Target, a bacterial MIP18 family-like domain-containing protein: MGVESDEQYRQGTGRMTDQVQNREESLREALRVVIDPEIGMNVVELGLIRGIEIHEDRAHITMIMTTPFCPYAPQLLEQVRRTAQEFLNLPTTIEMGLEMWDPSMMEDGAADDWGLF

Starting nanobody binder, numbered sequentially rather than by an antibody scheme: EVQLVESGGGLVQPGGSLTLSCAASGFTFSSSPMAWYRQAPGKKRELVAYIFRRGLIIYMDSVKGRFTISRDNAKNSVYLQMNSLRAEDTAVYYCAKPAGDRMSTRVEKMGYWGQGTLVTVSS

In silico complex, binder last:
Amino acid sequence: MGVESDEQYRQGTGRMTDQVQNREESLREALRVVIDPEIGMNVVELGLIRGIEIHEDRAHITMIMTTPFCPYAPQLLEQVRRTAQEFLNLPTTIEMGLEMWDPSMMEDGAADDWGLF
Amino acid sequence: EVQLVESGGGLVQPGGSLTLSCAASGFTFSSSPMAWYRQAPGKKRELVAYIFRRGLIIYMDSVKGRFTISRDNAKNSVYLQMNSLRAEDTAVYYCAKPAGDRMSTRVEKMGYWGQGTLVTVSS
Repeated sequence: MGVESDEQYRQGTGRMTDQVQNREESLREALRVVIDPEIGMNVVELGLIRGIEIHEDRAHITMIMTTPFCPYAPQLLEQVRRTAQEFLNLPTTIEMGLEMWDPSMMEDGAADDWGLF
Repeated sequence: EVQLVESGGGLVQPGGSLTLSCAASGFTFSSSPMAWYRQAPGKKRELVAYIFRRGLIIYMDSVKGRFTISRDNAKNSVYLQMNSLRAEDTAVYYCAKPAGDRMSTRVEKMGYWGQGTLVTVSS
């Protein structure tokens, strides 16, 4: 029960918004097991998970790659989808987003070893 | 045994160009990222450019637009094309290979180094 706030969002999901955000945060933590094989860092700290939609009966994830035409993209996308589906216990779909990845998308502190920030 | 051998250093005027080469052996070159570092007198060794296995590239800000790192997996070689050279680019340039799989540009995480090639930019 979302007791912190009864705010209504534009989509009419007000009371469940805090629960959805808590599940989204928990899913992000679960996805840290998925490693980008090019970089050797997890997909969450790299900022590759761009969207998470959790509904009562399904979930959808939007993800990007660090490079265009990455040969690992099908395998990495499937690994994220499967990990999310197992964590949520919901049918889960995934799509590749349109954003171009940039190192500024990484979580605070993740780029410390890159020598750029 | 991993070996990295740099070449191409020399004396060049400001505004000039040089190409550095690094010949690598003793490992599966196409499976490793590679990097160029430099060390000016009295300064810490610092990253210049880092190239991943499949071509993602990182440059330090001061060399962006002037330097280009590239690799040729058929020749087990990595290159640094240096254009518009400045006095502050004077340094010993090192080819490096990381020791581990996790991305890091920290000097202590580079497991293997060449002996270096000197670049002097002076009129």

All structures and outcomes here are computed predictions, and none has been checked by experiment.

## Trial 1: R54L

Is R54L, in the binder's CDR2, predicted to be good or bad for binding?

Result: Good. Arg54 packs against target Glu38, Pro71 and Tyr72 and hydrogen-bonds to Tyr72. Leucine gives up that bond but keeps the packing and a backbone hydrogen bond to Glu38. Nearby, binder Arg53 gains a salt bridge with Glu38, and binder Leu56 settles against target Trp101. The proline and tyrosine rings probably suit a nonpolar neighbor. This variant becomes the parent sequence, the best so far and the basis for the next change.

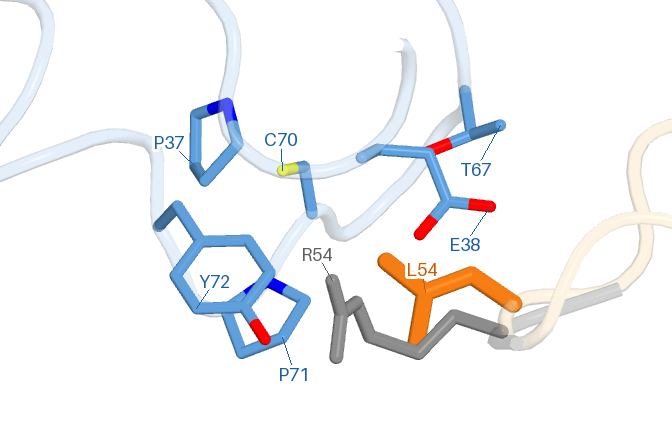
R54L, with the old side chain in gray, the new one in orange, and target residues including Glu38, Pro71 and Tyr72 in blue. Dashes in these pictures mark polar contacts in a single prediction; the text counts only contacts that most of the models share.

## Trial 2: L56G

Is the interaction with the target likely to be reinforced by L56G in CDR2?

Result: No, likely severely undermined. Leu56 rests on target Trp101, whereas the glycine variant has no reliably predicted bound position. Removing the side chain may cost hydrophobic contact and also loosen the loop. Leu56 stays.

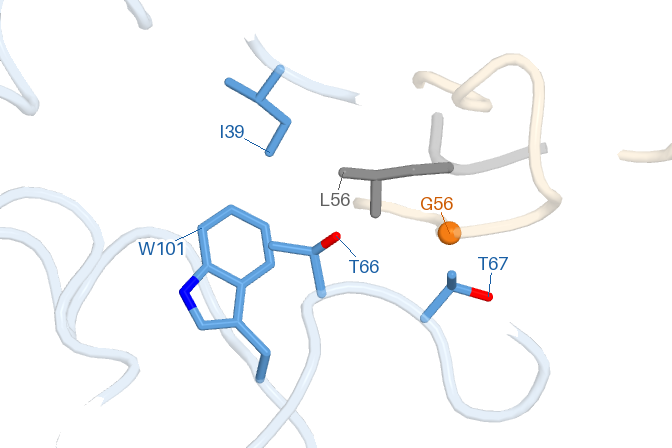
L56G beside target Ile39, Thr67 and Trp101.

## Trial 3: R53N and I58Y

What do the CDR2 changes R53N and I58Y together do to predicted affinity?

Result: They lower it sharply. In the parent sequence, Arg53 forms a salt bridge with target Glu38 and a hydrogen bond with Tyr72, while binder Ile58 lies against target Trp114 and Leu116. The variant cannot be placed on the target with confidence. Asparagine may be too short or tyrosine too bulky, but their effects cannot be separated. Neither is kept.

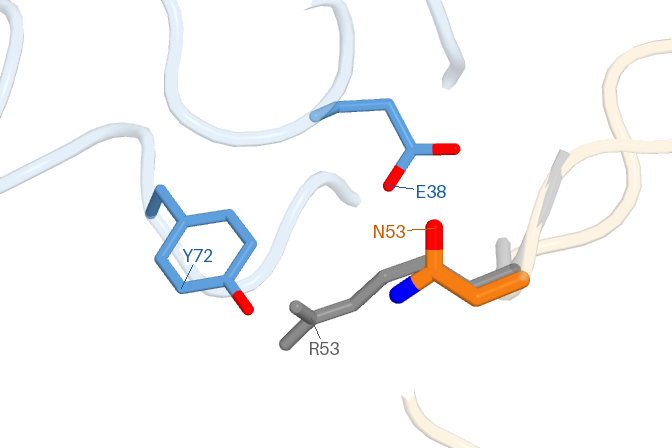
R53N near target Glu38 and Tyr72, with the variant laid onto the parent sequence's pose.

## Trial 4: P33R

How should the CDR1 variant P33R rank against the parent sequence in predicted binding?

Result: Above it. Pro33 makes no consistent contact, whereas arginine reaches the backbone of target Ile39 and hydrogen-bonds to it. Backbone carbonyls in a loop are often free to accept such bonds, which may explain why a long donor helps. Binder Arg53 stops packing against target Tyr72, an apparently affordable loss. P33R joins the parent sequence.

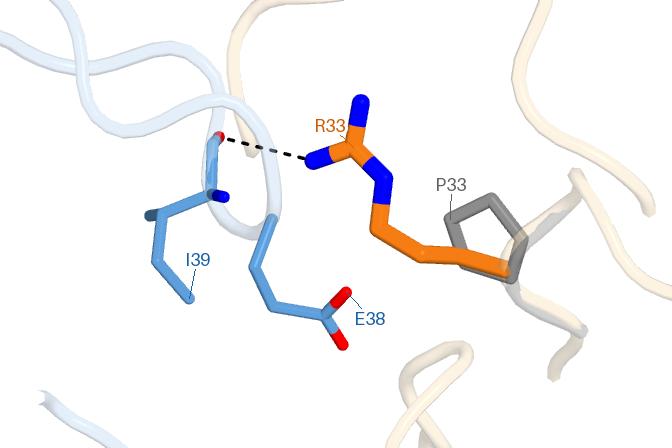
P33R beside target Glu38 and Ile39.

## Trial 5: F52H

Good or bad for predicted binding: F52H in CDR2?

Result: Very bad. Phe52 spans target Glu38, Ile39 and Trp114. Histidine still meets Glu38 and Ile39 but loses Trp114, and a new hydrogen bond from binder Arg33 to the Glu38 backbone does not make up for it. The smaller, more polar ring seems less able to link these separate stretches of the target. Phe52 stays.

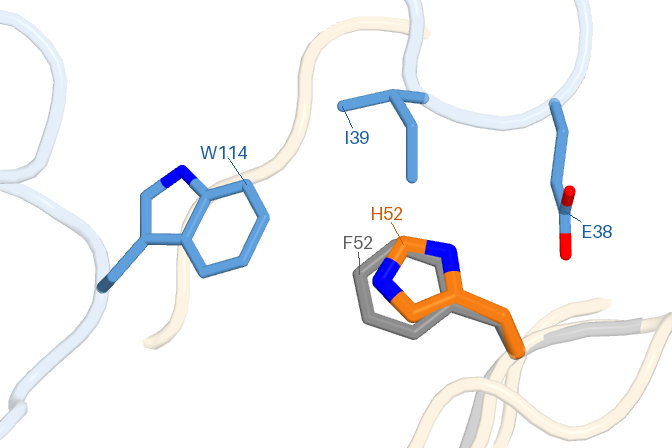
F52H with target Glu38, Ile39 and Trp114.

## Trial 6: D101I

Is D101I, in CDR3, likely to reinforce the interaction?

Result: No, it likely leaves it about as is. Aspartate and isoleucine alike only graze target Ile39 and Gly40, which probably explains why swapping a charge for a hydrocarbon matters so little. Binder Arg53 regains contact with target Tyr72 without evident benefit. The change is not carried forward.

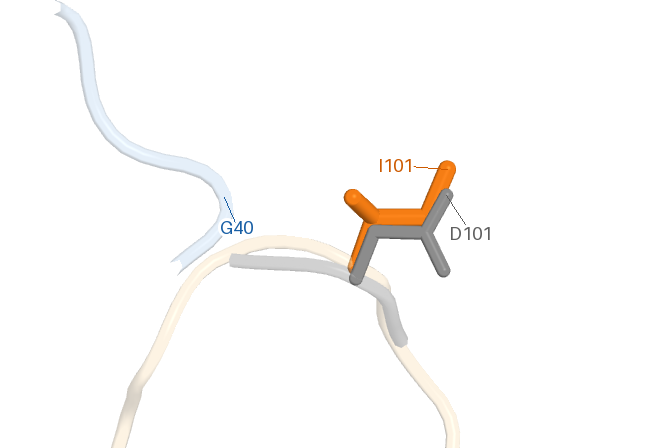
D101I near target Gly40.

## Trial 7: L56D

What does L56D do to predicted affinity for the target?

Result: It lowers it greatly. In the current parent sequence, Leu56 only brushes target Ile39, Thr67, Trp101 and Trp114. Aspartate brings a negative charge into this largely nonpolar setting, close to target Glu38. Binder Arg53 loses its salt bridge to Glu38, although binder Arg33 gains a bond to that residue's backbone. Charge repulsion is a plausible cause, and the glycine result suggests that losing leucine is costly in itself. The change is dropped.

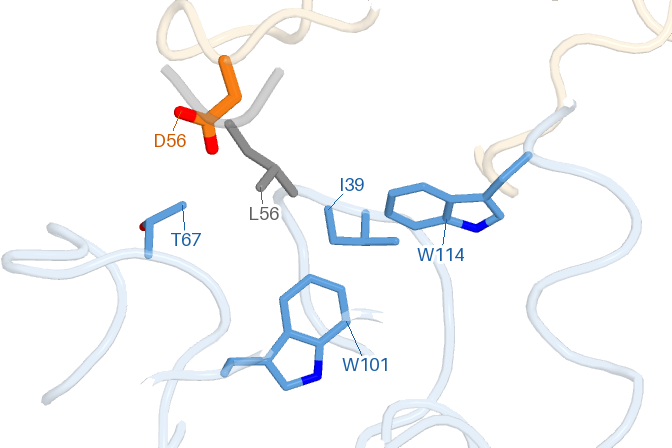
L56D among target Ile39, Thr67, Trp101 and Trp114.

## Trial 8: R53M and L54F

Where should a variant with R53M and L54F rank against the parent sequence in predicted binding?

Result: Above it. Met53 gives up the salt bridge with target Glu38, yet both positions still pack against that residue and hydrogen-bond to it through their backbones. Phe54 keeps leucine's contact with target Pro71 and also reaches Tyr72. An aromatic ring may cover this patch better, though neither change is tested alone. Both enter the parent sequence.

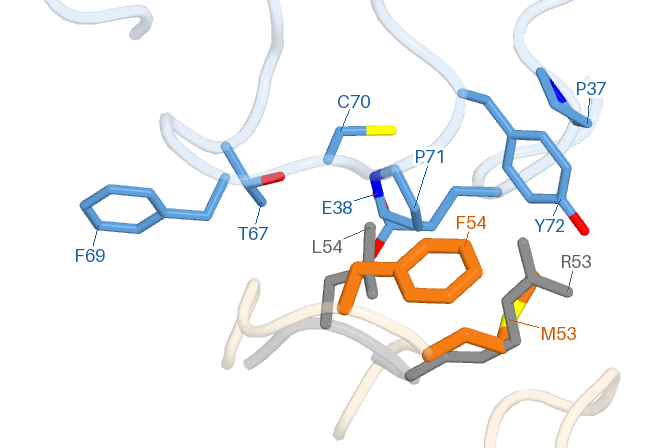
R53M and L54F with target residues including Glu38, Pro71 and Tyr72.

## Trial 9: F52N

Is F52N expected to be good or bad for binding?

Result: Very bad. With asparagine replacing the ring that lies against target Glu38, Ile39 and Trp114, no dependable bound arrangement emerges. As with histidine, the inference is that a smaller polar residue cannot supply the hydrophobic surface needed here. The parent sequence stands.

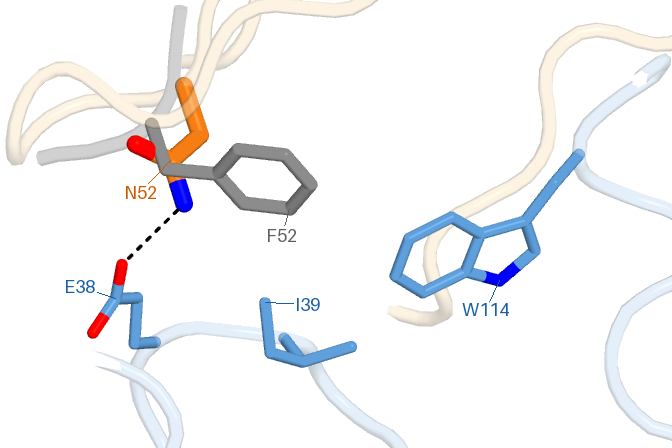
F52N beside target Glu38, Ile39 and Trp114.

## Trial 10: M53Y

Is the interaction likely to be reinforced by M53Y?

Result: No, likely undermined. Tyrosine preserves methionine's packing and backbone hydrogen bond with target Glu38 and adds a bond to the backbone of target Pro37. Binder Met103 also gains contact with target Met41. These contacts do not explain the decline, a reminder that added contacts need not mean a better design. Met53 stays.

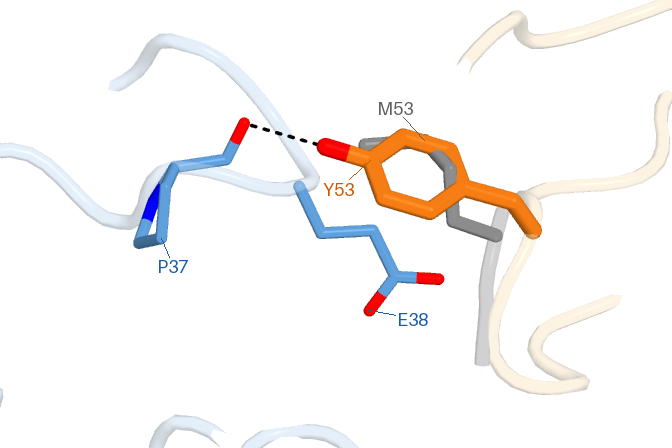
M53Y next to target Pro37 and Glu38.

## Trial 11: R33N and F52V

What happens to predicted affinity with R33N and F52V together?

Result: It falls. Arg33 now bonds to the backbones of target Glu38 and Ile39, but asparagine reaches only Glu38. Val52 touches Glu38 and Ile39 while missing target Trp114, and binder Met53 loses its backbone bond to Glu38. Both new side chains are shorter, so lost reach at either position could be responsible. Neither is kept.

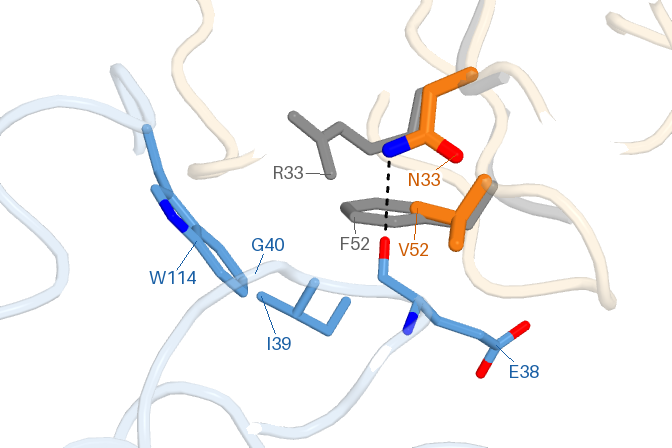
R33N and F52V with target Glu38, Ile39, Gly40 and Trp114.

## Trial 12: R102H

How should the CDR3 variant R102H rank against the parent sequence in modelled binding?

Result: Below it. Arg102 lies against target Met41 and forms a salt bridge with Glu45 on a target helix. Histidine, shorter and mostly neutral, keeps the packing but not the bridge. The lost charge pair probably outweighs the contact that binder Met103 gains with Met41. Arg102 stays.

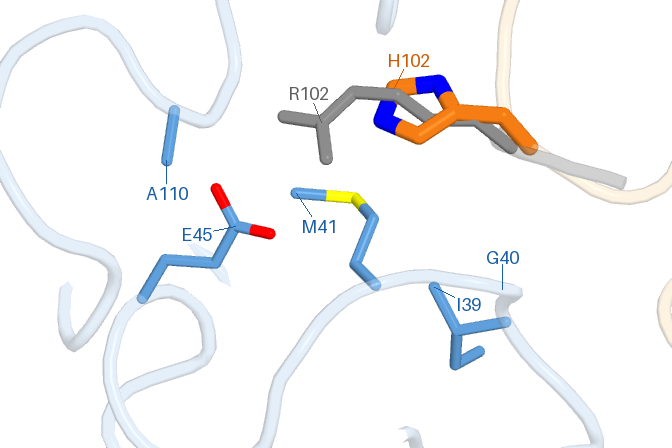
R102H with target residues including Met41 and Glu45.

## Trial 13: M53H

Good or bad for predicted binding: M53H?

Result: Very bad. Histidine packs against target Glu38 and hydrogen-bonds to it, but the backbone bonds from binder positions 53 and 54 to Glu38 disappear. Binder Phe52 comes away from target Glu38 and Ile39, while binder Phe54 picks up target Thr67. CDR2 appears to shift out of its seat. Together with tyrosine, this suggests that position 53 prefers a flexible chain to a ring. The change is dropped.

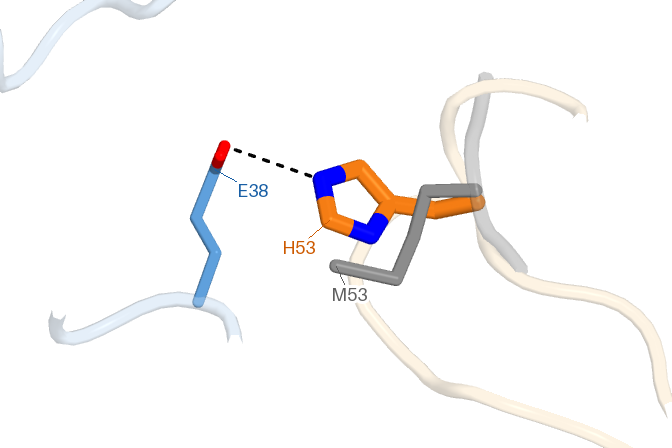
M53H at target Glu38, with the old binder laid onto the new pose.

## Trial 14: G55K

Is G55K, in CDR2, likely to strengthen the interaction?

Result: No, it likely stays much the same. Gly55 has only marginal contact with target Glu38 and Thr67. Lysine extends to target Phe69, and binder Thr105 gains a hydrogen bond to the backbone of target Gly115. There seems to be room for a side chain here, but little reward for this one. The parent sequence keeps glycine.

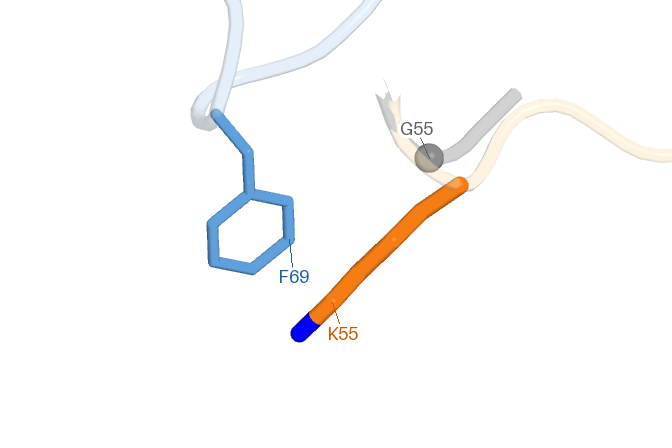
G55K beside target Phe69.

## Trial 15: F52V and T105I

What do F52V in CDR2 and T105I in CDR3 do to computed affinity?

Result: They lower it. Val52 retains target Glu38 but loses Ile39 and Trp114, and binder Met53 loses its backbone bond to Glu38. Ile105 keeps the main-chain pairing with target Asp113 and packs against Trp114 and Gly115, but lacks the hydroxyl through which threonine also bonds to the Asp113 backbone. Other trials make position 52 a suspect, without clearing T105I. Neither change is kept.

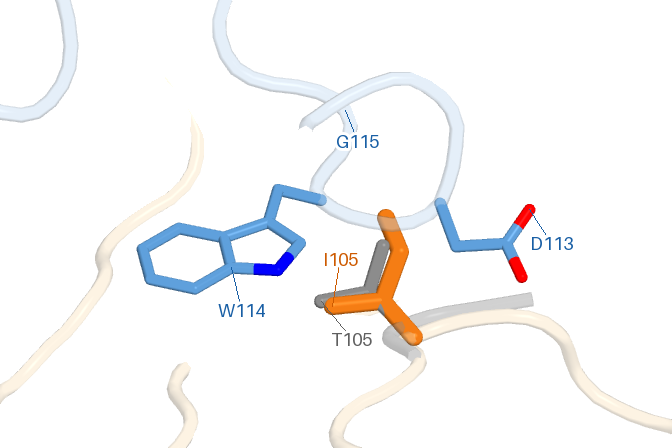
T105I with target Asp113, Trp114 and Gly115.

## Trial 16: R33I and S104H

How should a variant with R33I in CDR1 and S104H in CDR3 rank in predicted binding?

Result: Far below the parent sequence. Isoleucine's side chain cannot donate arginine's hydrogen bonds to the backbones of target Glu38 and Ile39, and His104 hardly meets target Asp113, where serine sits snugly. Binder Met53 loses its backbone bond to Glu38 and binder Leu56 leaves target Trp114, although binder Arg106 gains a main-chain bond with Asp113. Either change could contribute, and both are dropped.

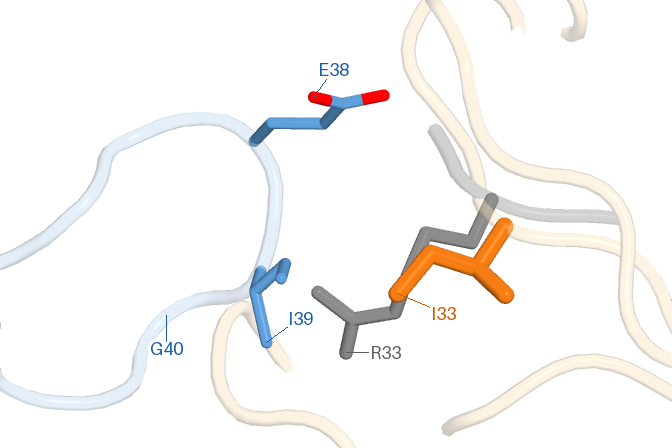
R33I near target Glu38, Ile39 and Gly40.

## Trial 17: R33H

Is R33H predicted to be good or bad for binding?

Result: Very bad. Histidine packs against target Glu38 and bonds to its backbone, but misses target Ile39. Binder Met53 again loses its backbone bond to Glu38. Every variant that replaces Arg33 shares these losses, suggesting that arginine both reaches Ile39 and helps keep CDR2 in position. Arg33 stays.

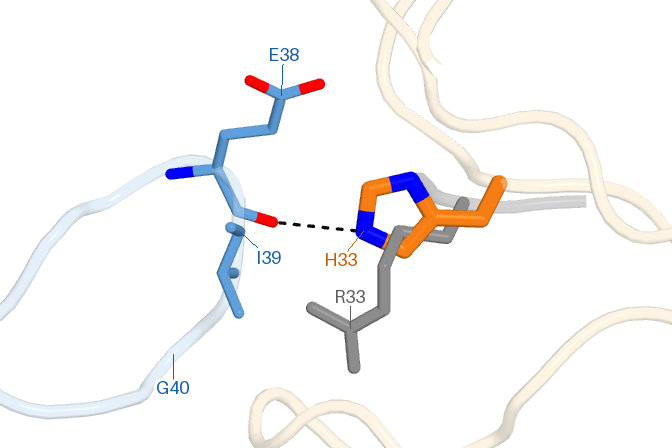
R33H beside target Glu38, Ile39 and Gly40.

## Trial 18: R106L

Is the interaction likely to be reinforced by R106L in CDR3?

Result: No, likely left about as is. Arg106 forms a salt bridge with target Asp113 in the starting design, but in the parent sequence it merely rests against that residue. Leucine does the same, so the charge appears dispensable here. The change is not adopted.

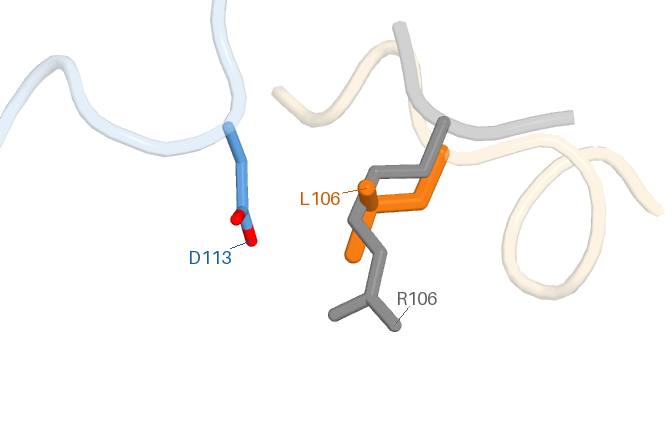
R106L next to target Asp113.

## Trial 19: M103F

What does M103F, in CDR3, do to predicted affinity?

Result: It lowers it. Like methionine, phenylalanine pairs its backbone with target Ile39 and packs against Ile39 and Trp114. The differences lie elsewhere: binder Phe52 loses Trp114, while binder Leu56 gains Ile39. The rigid ring may disturb packing that flexible methionine accommodates. Met103 stays.

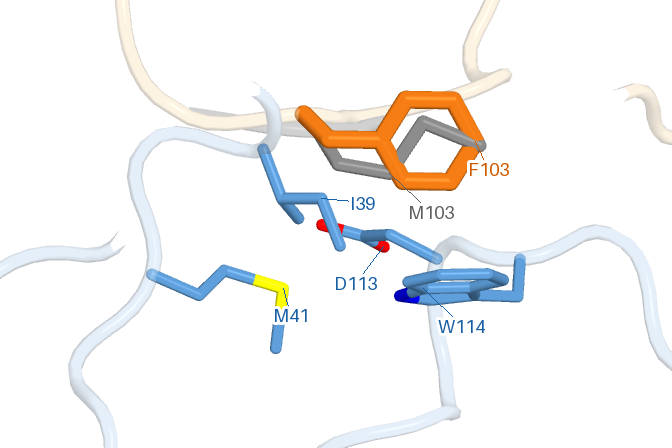
M103F among target Ile39, Met41, Asp113 and Trp114.

## The best design overall

The design from trial 8 ranks highest and is predicted to bind far better than the start, from which it differs by P33R, R53M and R54F.

Final sequence: EVQLVESGGGLVQPGGSLTLSCAASGFTFSSSRMAWYRQAPGKKRELVAYIFMFGLIIYMDSVKGRFTISRDNAKNSVYLQMNSLRAEDTAVYYCAKPAGDRMSTRVEKMGYWGQGTLVTVSS

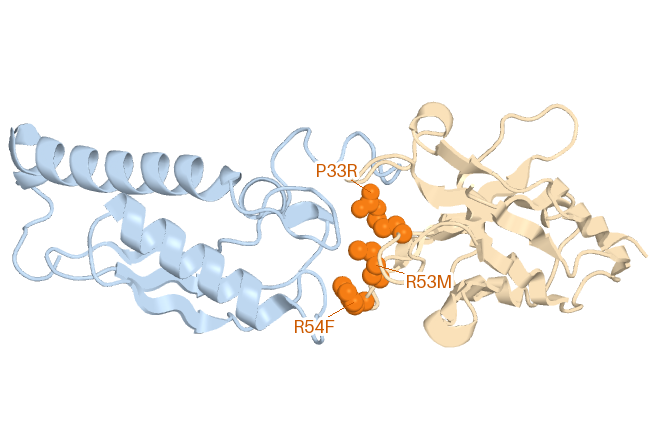
The whole final complex, with the target in pale blue, the binder in pale orange, and side chains that differ from the start as orange spheres.

## What this target wants

The predictions favor a binder that grips the target loop at Glu38 and Ile39 while also covering target Trp114. Binder Phe52 and Met103 link these regions, with a large nonpolar ring preferred at 52 and a flexible hydrophobic chain at 103. Binder Leu56 and Ile58 extend the cover over Trp114, with Leu56 also meeting target Trp101. Binder position 54 favors a hydrophobic side chain against target Pro71 and Tyr72, and position 53 a long, flexible one that leaves its backbone bonded to Glu38.

The favored polar contacts seem to need reach: binder Arg33 to the target backbone at Glu38 and Ile39, and binder Arg102 to target Glu45. Binder Ser104 and Thr105 sit against target Asp113, though neither they nor Ile58 are changed alone. Binder positions 55, 101 and 106 each tolerate the one replacement tried, without clear gain.

On the binder, the predictions argue against small or polar residues at 52, rings at 53, glycine or a negative charge at 56, phenylalanine at 103, and shorter substitutes for the arginines at 33 and 102.